The starting design is a 71-residue minibinder whose three helices sit against a largely helical patch of its target, a TIGR02265 family protein from a Polyangiaceae bacterium. All structures and binding outcomes here are computational estimates, and none has been measured.

Target sequence: MGAPLARMQVYVDALPQGLDSYPECVQKASIYREFLVGIDCEALRPELPPTLRAMIDAPAPVTAWVPEVHASALFLAMSDTFADDTAFVDHVYRGNRRLLDSPLYRLLFRVLGPRTILRGARSRWGLFHRGGVEMVLDLPSDNDAKHAALTLEYPPRVIAPLLALSYAGAFRAAAELSGAQDVSVRVQTHGSEHVTYALSWT

Starting design: GLKKVIKKFDPDELNYLMRDFYKQRKRLKKKIKNAPDPDSPETLELKKLLKETKEIIKAYRELYGDKFDDN

Predicted starting complex, target first:
């Protein structure tokens, strides 16, 4: 509303070089552009720093690489337009379902089990995230196991607490679309340079 | 249609998905060939999935030509 985008400001202030931090840590622009769907950008853009406002006014091509901290800061600015953190995490969950809800993905998911899809998630992560945020997947050797651990490793403070919760929603969306039932994704540990999720399903 | 959907994908993501579709086609053909009952509901579903998989591969090849081993 009239708020100064407090979450975004706290995030940027915690980074060693503000919005200039970690320039080699990047993500595909298609991600942030999808999450602008449903956002009142006219209300948001006057409050944004020029660098982030440009992402709305002159969006990068969907295949371009943008700094992870720019996309993250924009996500946190968006979060201030939601009633609460739960509503924002749900927005991210729904956006991830849209990104994965296509005839191509649906057909693949109908053939592959959740374990196989999860193994592919690490490879898919590398198509959209480079130079900083890395995914490490811990799958039990038992092919019938219905759980996994997933760790994101990143430069200091790149993933703020609300972003960590939002990624849990993203991983839940992906697991559900891969056919897993009763999916649970929870933040197990969250530190300055890593976050580990516990995933389970039936 | 399918060509319109395929054109919307990031090229790197599309290449990743098509590798999986070529593998899926091969796996489905093998499962159908080895099925103990060719008329079971399970086998009929596999045949439907194979048809849909072939349609995606055909659309991709018509747009971009052969870029993957299709054995």

The binder's Ile6, Phe9, Leu17, Phe21, Leu49 and Ile56 cover a hydrophobic stretch formed by target Leu104, Tyr105, Leu107, Leu108 and Val111. Around it, binder Glu13 hydrogen-bonds to target Tyr105, binder Asp10 and Asp12 pair with target Lys28, and binder Glu45 and Glu52 pair with target Arg110.

Each step mutates the parent sequence, meaning the best design so far. Residues belong to the binder unless marked as the target's.

## Step 1: position 56

Q: What does Ile56Val do in helix 3?

A: Predicted affinity is higher, and this becomes the parent sequence. One carbon smaller, valine only grazes target Leu104 and Leu107, where isoleucine rests against both. The benefit may be indirect, since Asp20 gains a salt bridge to target Arg124.

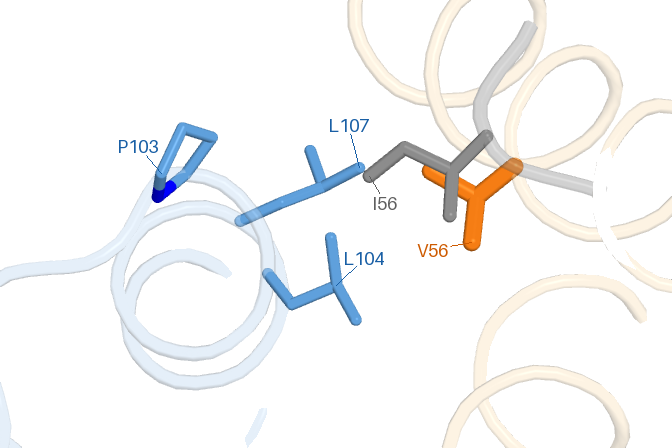
Ile56Val, with the old side chain gray, the new one orange, and target Pro103, Leu104 and Leu107 blue. Throughout, dashed lines are the polar contacts of just the one model drawn; the discussion ignores those that don't recur across predictions.

## Step 2: positions 2, 17 and 21

Q: How does Leu2Val + Leu17Val + Phe21Pro fare in helices 1 and 2?

A: It scores far below the parent sequence and is dropped. No reliable bound arrangement emerges. Proline may disrupt helix 2 while removing the ring that covers target Leu104, Leu107 and Leu108, though its effect is not isolated.

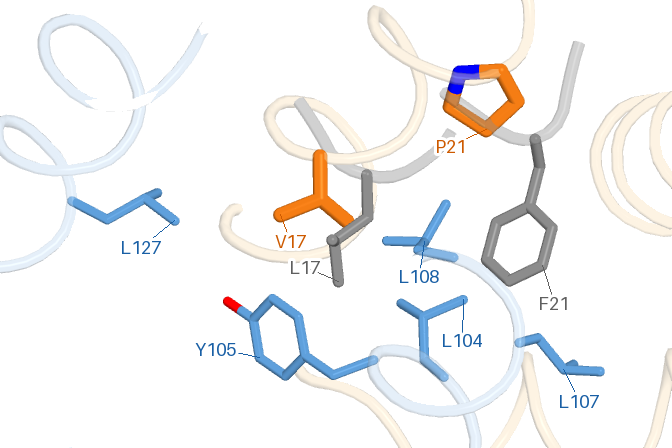
Leu17Val and Phe21Pro beside target Leu104, Tyr105, Leu107 and Leu108.

## Step 3: position 15

Q: Does Asn15Glu, in helix 2, matter?

A: Predicted affinity is about the same, so the parent sequence stays. Neither the amide nor the acid makes lasting contact with the target.

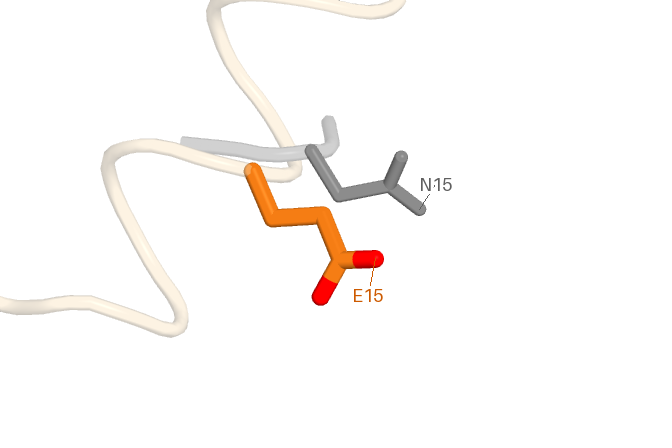
Asn15Glu, with no target residue near enough to show.

## Step 4: position 17

Q: What follows from Leu17Phe in helix 2?

A: The mutation is expected to reduce affinity sharply and is set aside. Leucine lies against target Tyr105, but the mutant cannot be placed with confidence, so no new contacts explain the drop.

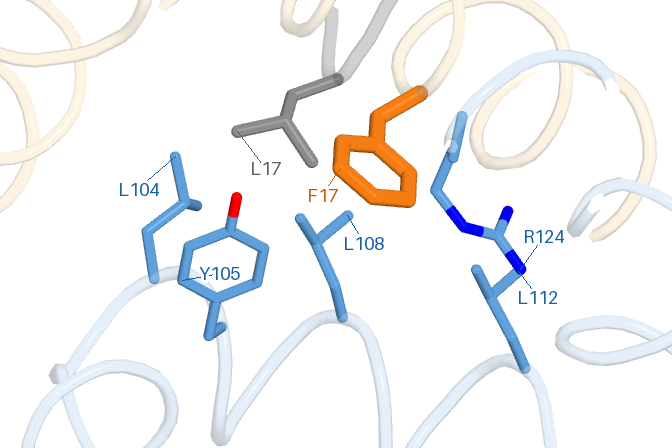
Leu17Phe near target Leu104, Tyr105 and Leu108.

## Step 5: position 9

Q: How does the loop after helix 1 respond to Phe9Met?

A: The design scores about level with the parent sequence, which stands. Methionine keeps the ring's contact with target Leu104 but loses target Tyr105. New packing by Leu17 and Leu49 may compensate.

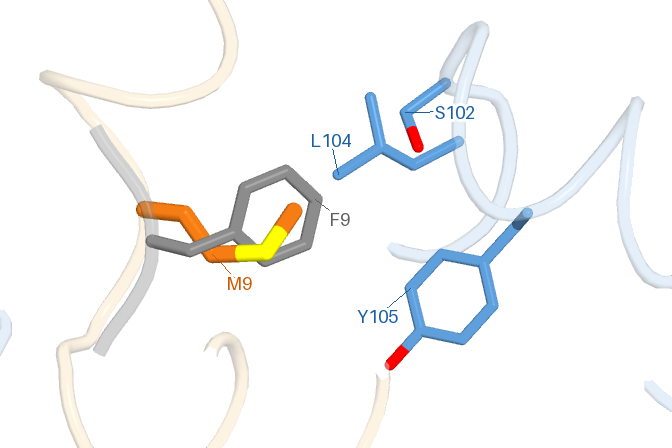
Phe9Met beside target Ser102, Leu104 and Tyr105.

## Step 6: positions 9, 13 and 24

Q: What about Phe9Met + Glu13Arg + Gln24Lys, in the loop and helix 2?

A: The predicted effect is strongly negative, and the set is rejected. There is no dependable model of the complex. Phe9Met alone is neutral, which casts suspicion on the new positive charges. They replace hydrogen-bond partners of target Tyr105 and the target Leu107 backbone, at a site already rich in arginine.

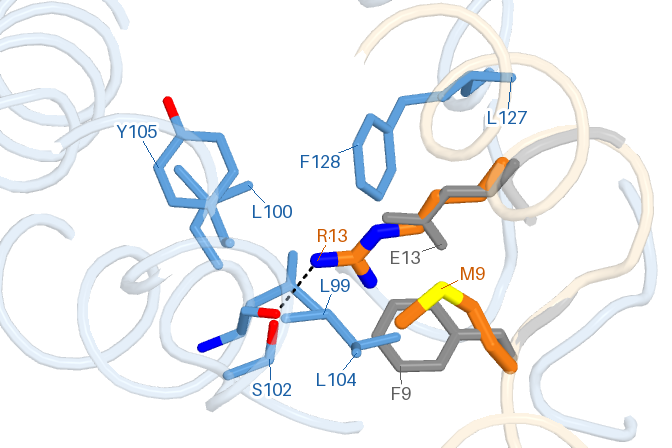
Glu13Arg and Phe9Met near target Leu104, Tyr105, Leu127 and Phe128.

## Step 7: positions 9, 17 and 24

Q: What does Phe9Tyr + Leu17Phe + Gln24Ser do in the same region?

A: It is expected to enhance affinity, and all three mutations enter the parent sequence. Tyr9, with its added hydroxyl, hydrogen-bonds to target Ser102. Phe17 spans target Leu104, Tyr105 and Leu108, where leucine covers only the tyrosine. Ser24 gives up glutamine's hydrogen bond but still meets target Val111. Since Leu17Phe alone fares badly, its companions probably help accommodate the ring.

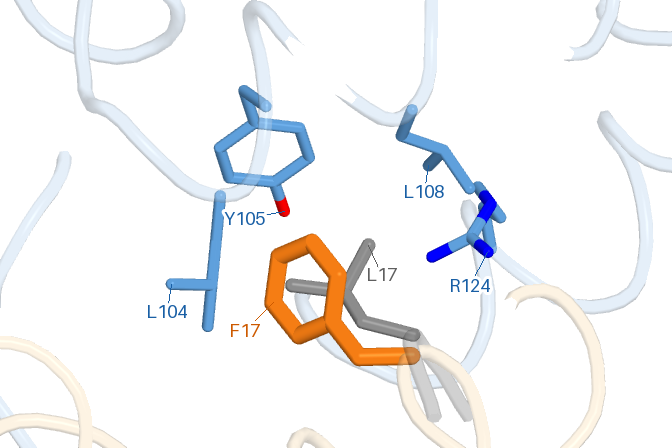
Leu17Phe with target Leu104, Tyr105, Leu108 and Arg124.

## Step 8: position 52

Q: What happens when Glu52Arg reverses a charge in helix 3?

A: Predicted affinity is much lower, so glutamate stays. Both side chains lie against target Leu107, but a salt bridge to target Arg110 gives way to two neighboring positive charges, which likely repel.

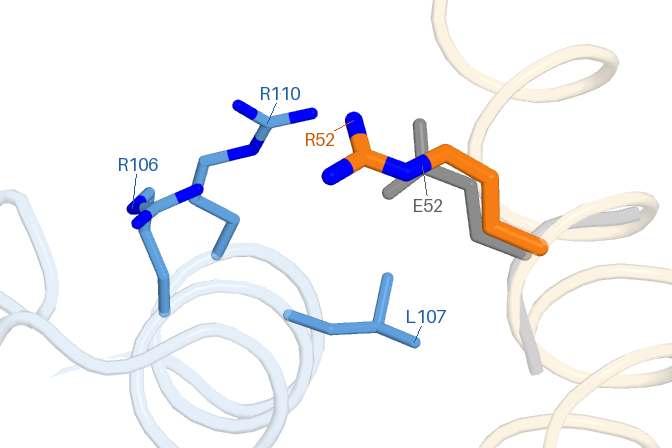
Glu52Arg beside target Arg106, Leu107 and Arg110.

## Step 9: positions 2, 13 and 49

Q: How does Leu2Ile + Glu13Leu + Leu49Val, one mutation per helix, compare?

A: It scores far below the parent sequence and is discarded. Leu13 packs broadly but cannot hydrogen-bond to target Tyr105, while the shorter Val49 scarcely reaches target Arg110 and Val111. Either loss could matter. Position 2 has no stable contact before or after.

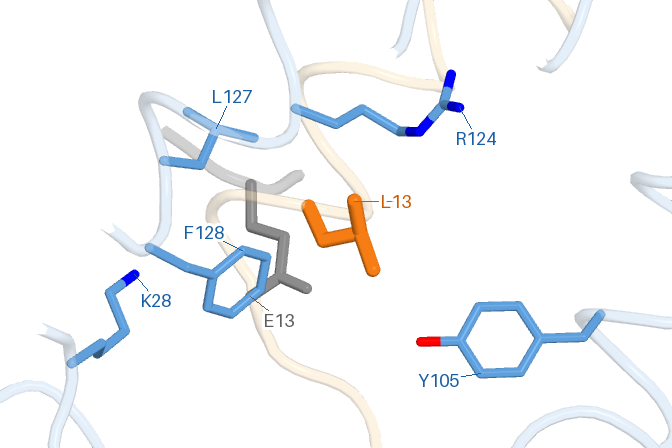
Glu13Leu among target Tyr105, Arg124, Leu127 and Phe128.

## Step 10: positions 20, 48 and 49

Q: What comes of Asp20Gly + Lys48Tyr + Leu49Arg in helices 2 and 3?

A: The predicted effect is negative, and nothing is kept. Glycine surrenders most of the packing against target Leu108 and Leu112, along with the salt bridge to target Arg124. Tyr48 removes a positive charge near target Arg110, but that arginine loses its contacts with position 49 and Glu45. The losses plausibly outweigh the relief.

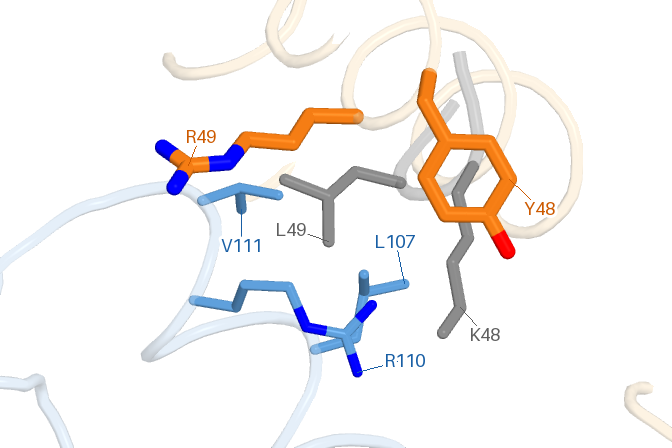
Leu49Arg and Lys48Tyr near target Leu107, Arg110 and Val111.

## Step 11: positions 16, 27 and 49

Q: How do those helices take Tyr16Asn + Arg27Met + Leu49Trp?

A: Predicted affinity is far lower, leaving the parent sequence in place. The small Asn16 keeps target Leu127 but loses target Ser123, and Met27 cannot repeat arginine's hydrogen bond to the target Val111 backbone. Trp49 retains leucine's partners, though its bulk may disturb the Glu45 salt bridge, which disappears. These effects cannot be separated.

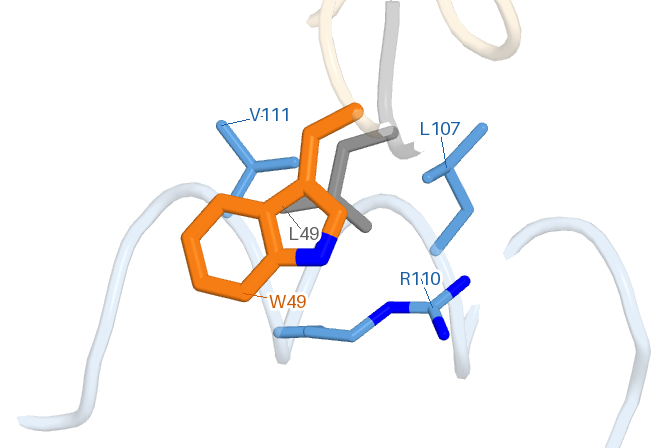
Leu49Trp beside target Leu107, Arg110 and Val111.

## Step 12: position 20

Q: What does removing a charge from helix 2 with Asp20Asn do?

A: The design scores above the parent sequence and replaces it. Asparagine forgoes the salt bridge to target Arg124 but stays against target Leu108 and Leu112, where a neutral amide may be easier to bury. Tyr16 also gains contact with target Arg124, and Phe21 with target Val111.

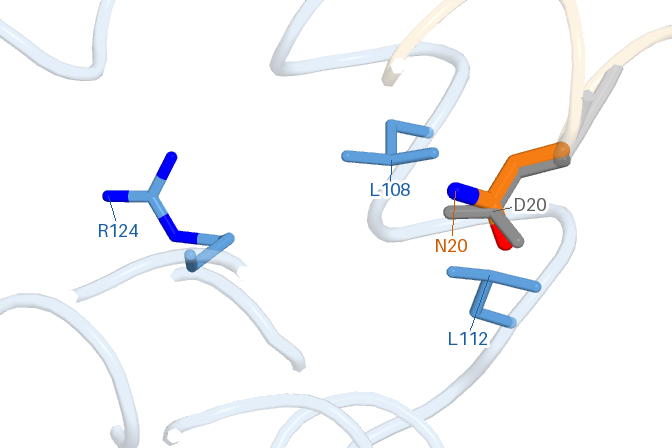
Asp20Asn with target Leu108, Leu112 and Arg124.

## Step 13: positions 13, 17 and 53

Q: Where does Glu13Ser + Phe17Leu + Thr53Val, in helices 2 and 3, land?

A: It is expected to reduce affinity and is not adopted. Ser13 still hydrogen-bonds to target Tyr105 but falls short of target Leu127 and Phe128. Leu17 keeps the ring's partners, and Val53 settles against target Leu107. Lost reach at position 13 is one possible cause.

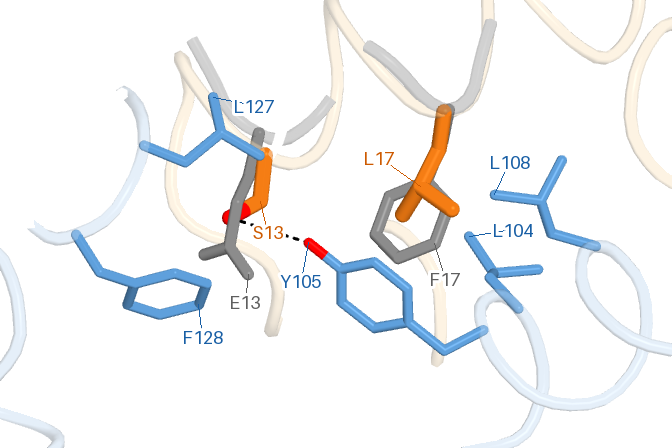
Phe17Leu and Glu13Ser near target Leu104, Tyr105, Leu108, Leu127 and Phe128.

## Step 14: position 45

Q: What does the charge reversal Glu45Arg do in helix 3?

A: The predicted effect is roughly neutral, and Glu45 remains. The salt bridge to target Arg110 goes, but Arg45 only brushes that residue and may thereby escape repulsion.

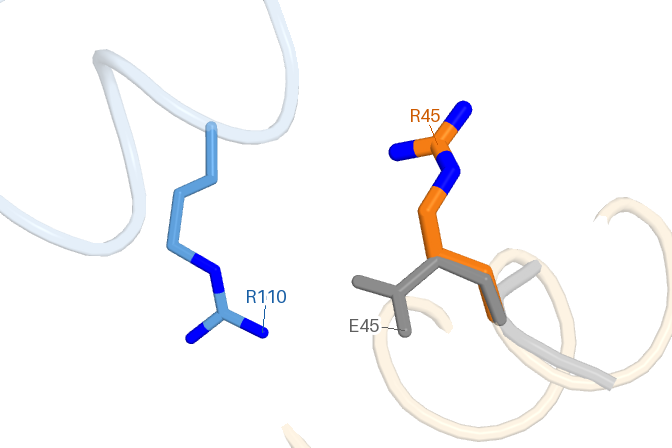
Glu45Arg beside target Arg110.

## Step 15: position 61

Q: And the opposite swap, Arg61Glu, further along helix 3?

A: Predicted affinity hardly moves, so the parent sequence is retained. Neither side chain engages the target consistently.

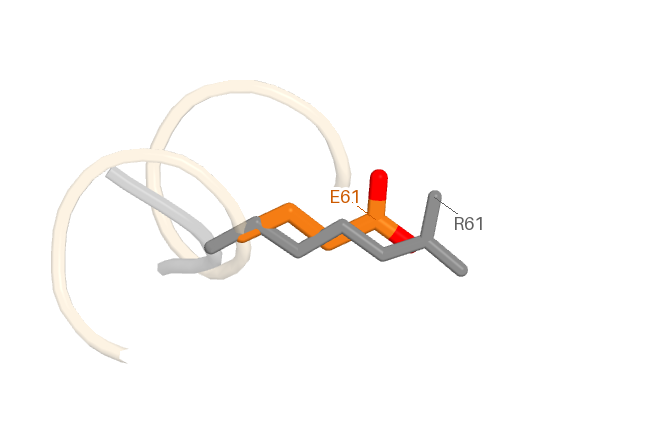
Arg61Glu, with no target residue close enough to draw.

## Step 16: positions 12, 14 and 48

Q: How does Asp12Gln + Leu14Phe + Lys48Met fare in helices 2 and 3?

A: It scores below the parent sequence and is dropped. Neutral Gln12 loses the salt bridge to target Arg130, and Phe14 finds no lasting partner. Met48 removes a like charge near target Arg110, apparently without making up the difference.

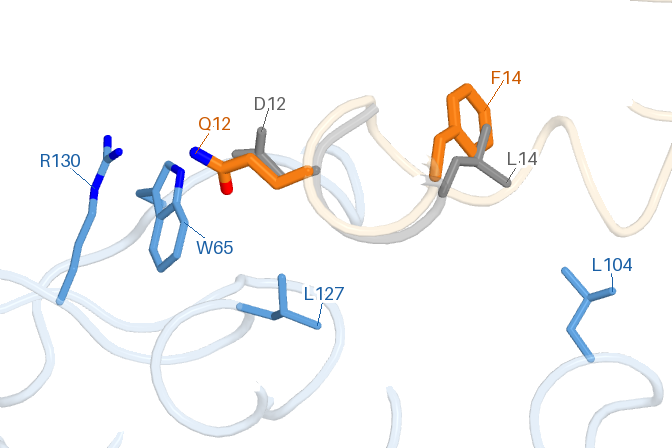
Asp12Gln and Leu14Phe with target Trp65, Leu104, Leu127 and Arg130.

## Step 17: positions 9, 13 and 21

Q: What results from Tyr9Arg + Glu13Asp + Phe21Thr in the loop and helix 2?

A: Predicted affinity is much lower, and the set is rejected. Arg9 loses the hydrogen bond to target Ser102, and the small Thr21 abandons nearly all of the ring's hydrophobic contact. These losses probably dominate, since Asp13 keeps the bond to target Tyr105 and adds a salt bridge to target Arg124.

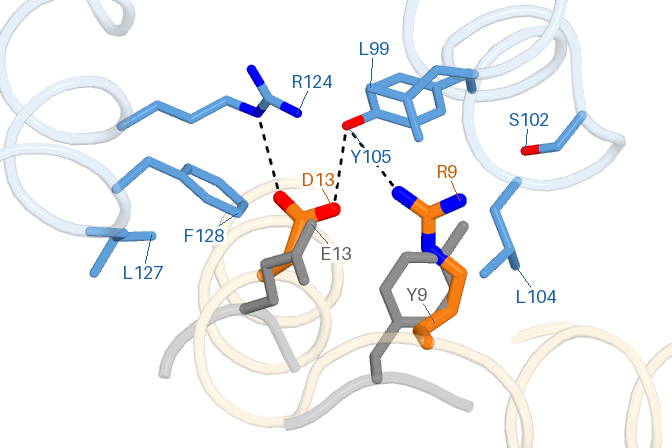
Glu13Asp and Tyr9Arg near target Ser102, Leu104, Tyr105 and Arg124.

## What the predictions favor

The best design comes from step 12 and carries Phe9Tyr + Leu17Phe + Asp20Asn + Gln24Ser + Ile56Val. Its predicted affinity is far higher than the starting design's, and its interface is modelled with confidence.

Final design: GLKKVIKKYDPDELNYFMRNFYKSRKRLKKKIKNAPDPDSPETLELKKLLKETKEVIKAYRELYGDKFDDN

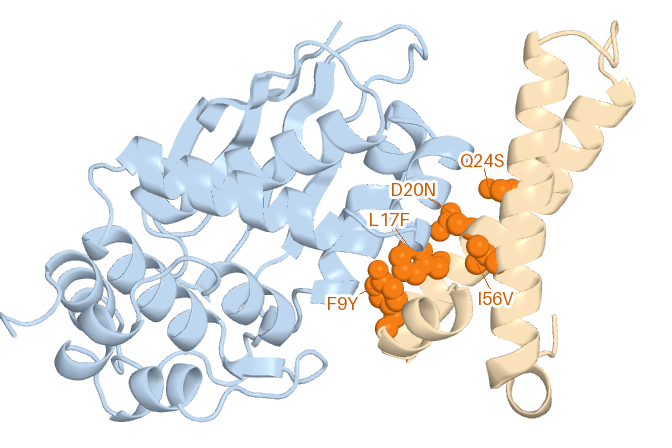
The final complex, with the target pale blue, the binder pale orange and the mutated side chains as orange spheres.

The predictions favor an aromatic center, with Phe17 and Phe21 covering the target's hydrophobic stretch from Leu104 to Val111, flanked by aliphatic Leu49 and Val56. Phe17 is favored alongside Tyr9 and a small Ser24, but not alone. Position 20 does better with a neutral amide than an acid, even at the cost of a salt bridge.

At the rim, the favored design keeps Glu13, which both hydrogen-bonds to target Tyr105 and reaches target Leu127 and Phe128. An acid at position 52, facing target Arg110, appears far more important than one at 45, while the support for Asp12, Tyr16 and Arg27 comes only from combined mutations. The predictions argue against arginine at 52 and, less directly, against proline or a small side chain at 21, glycine at 20, and replacing Glu13 or Leu49.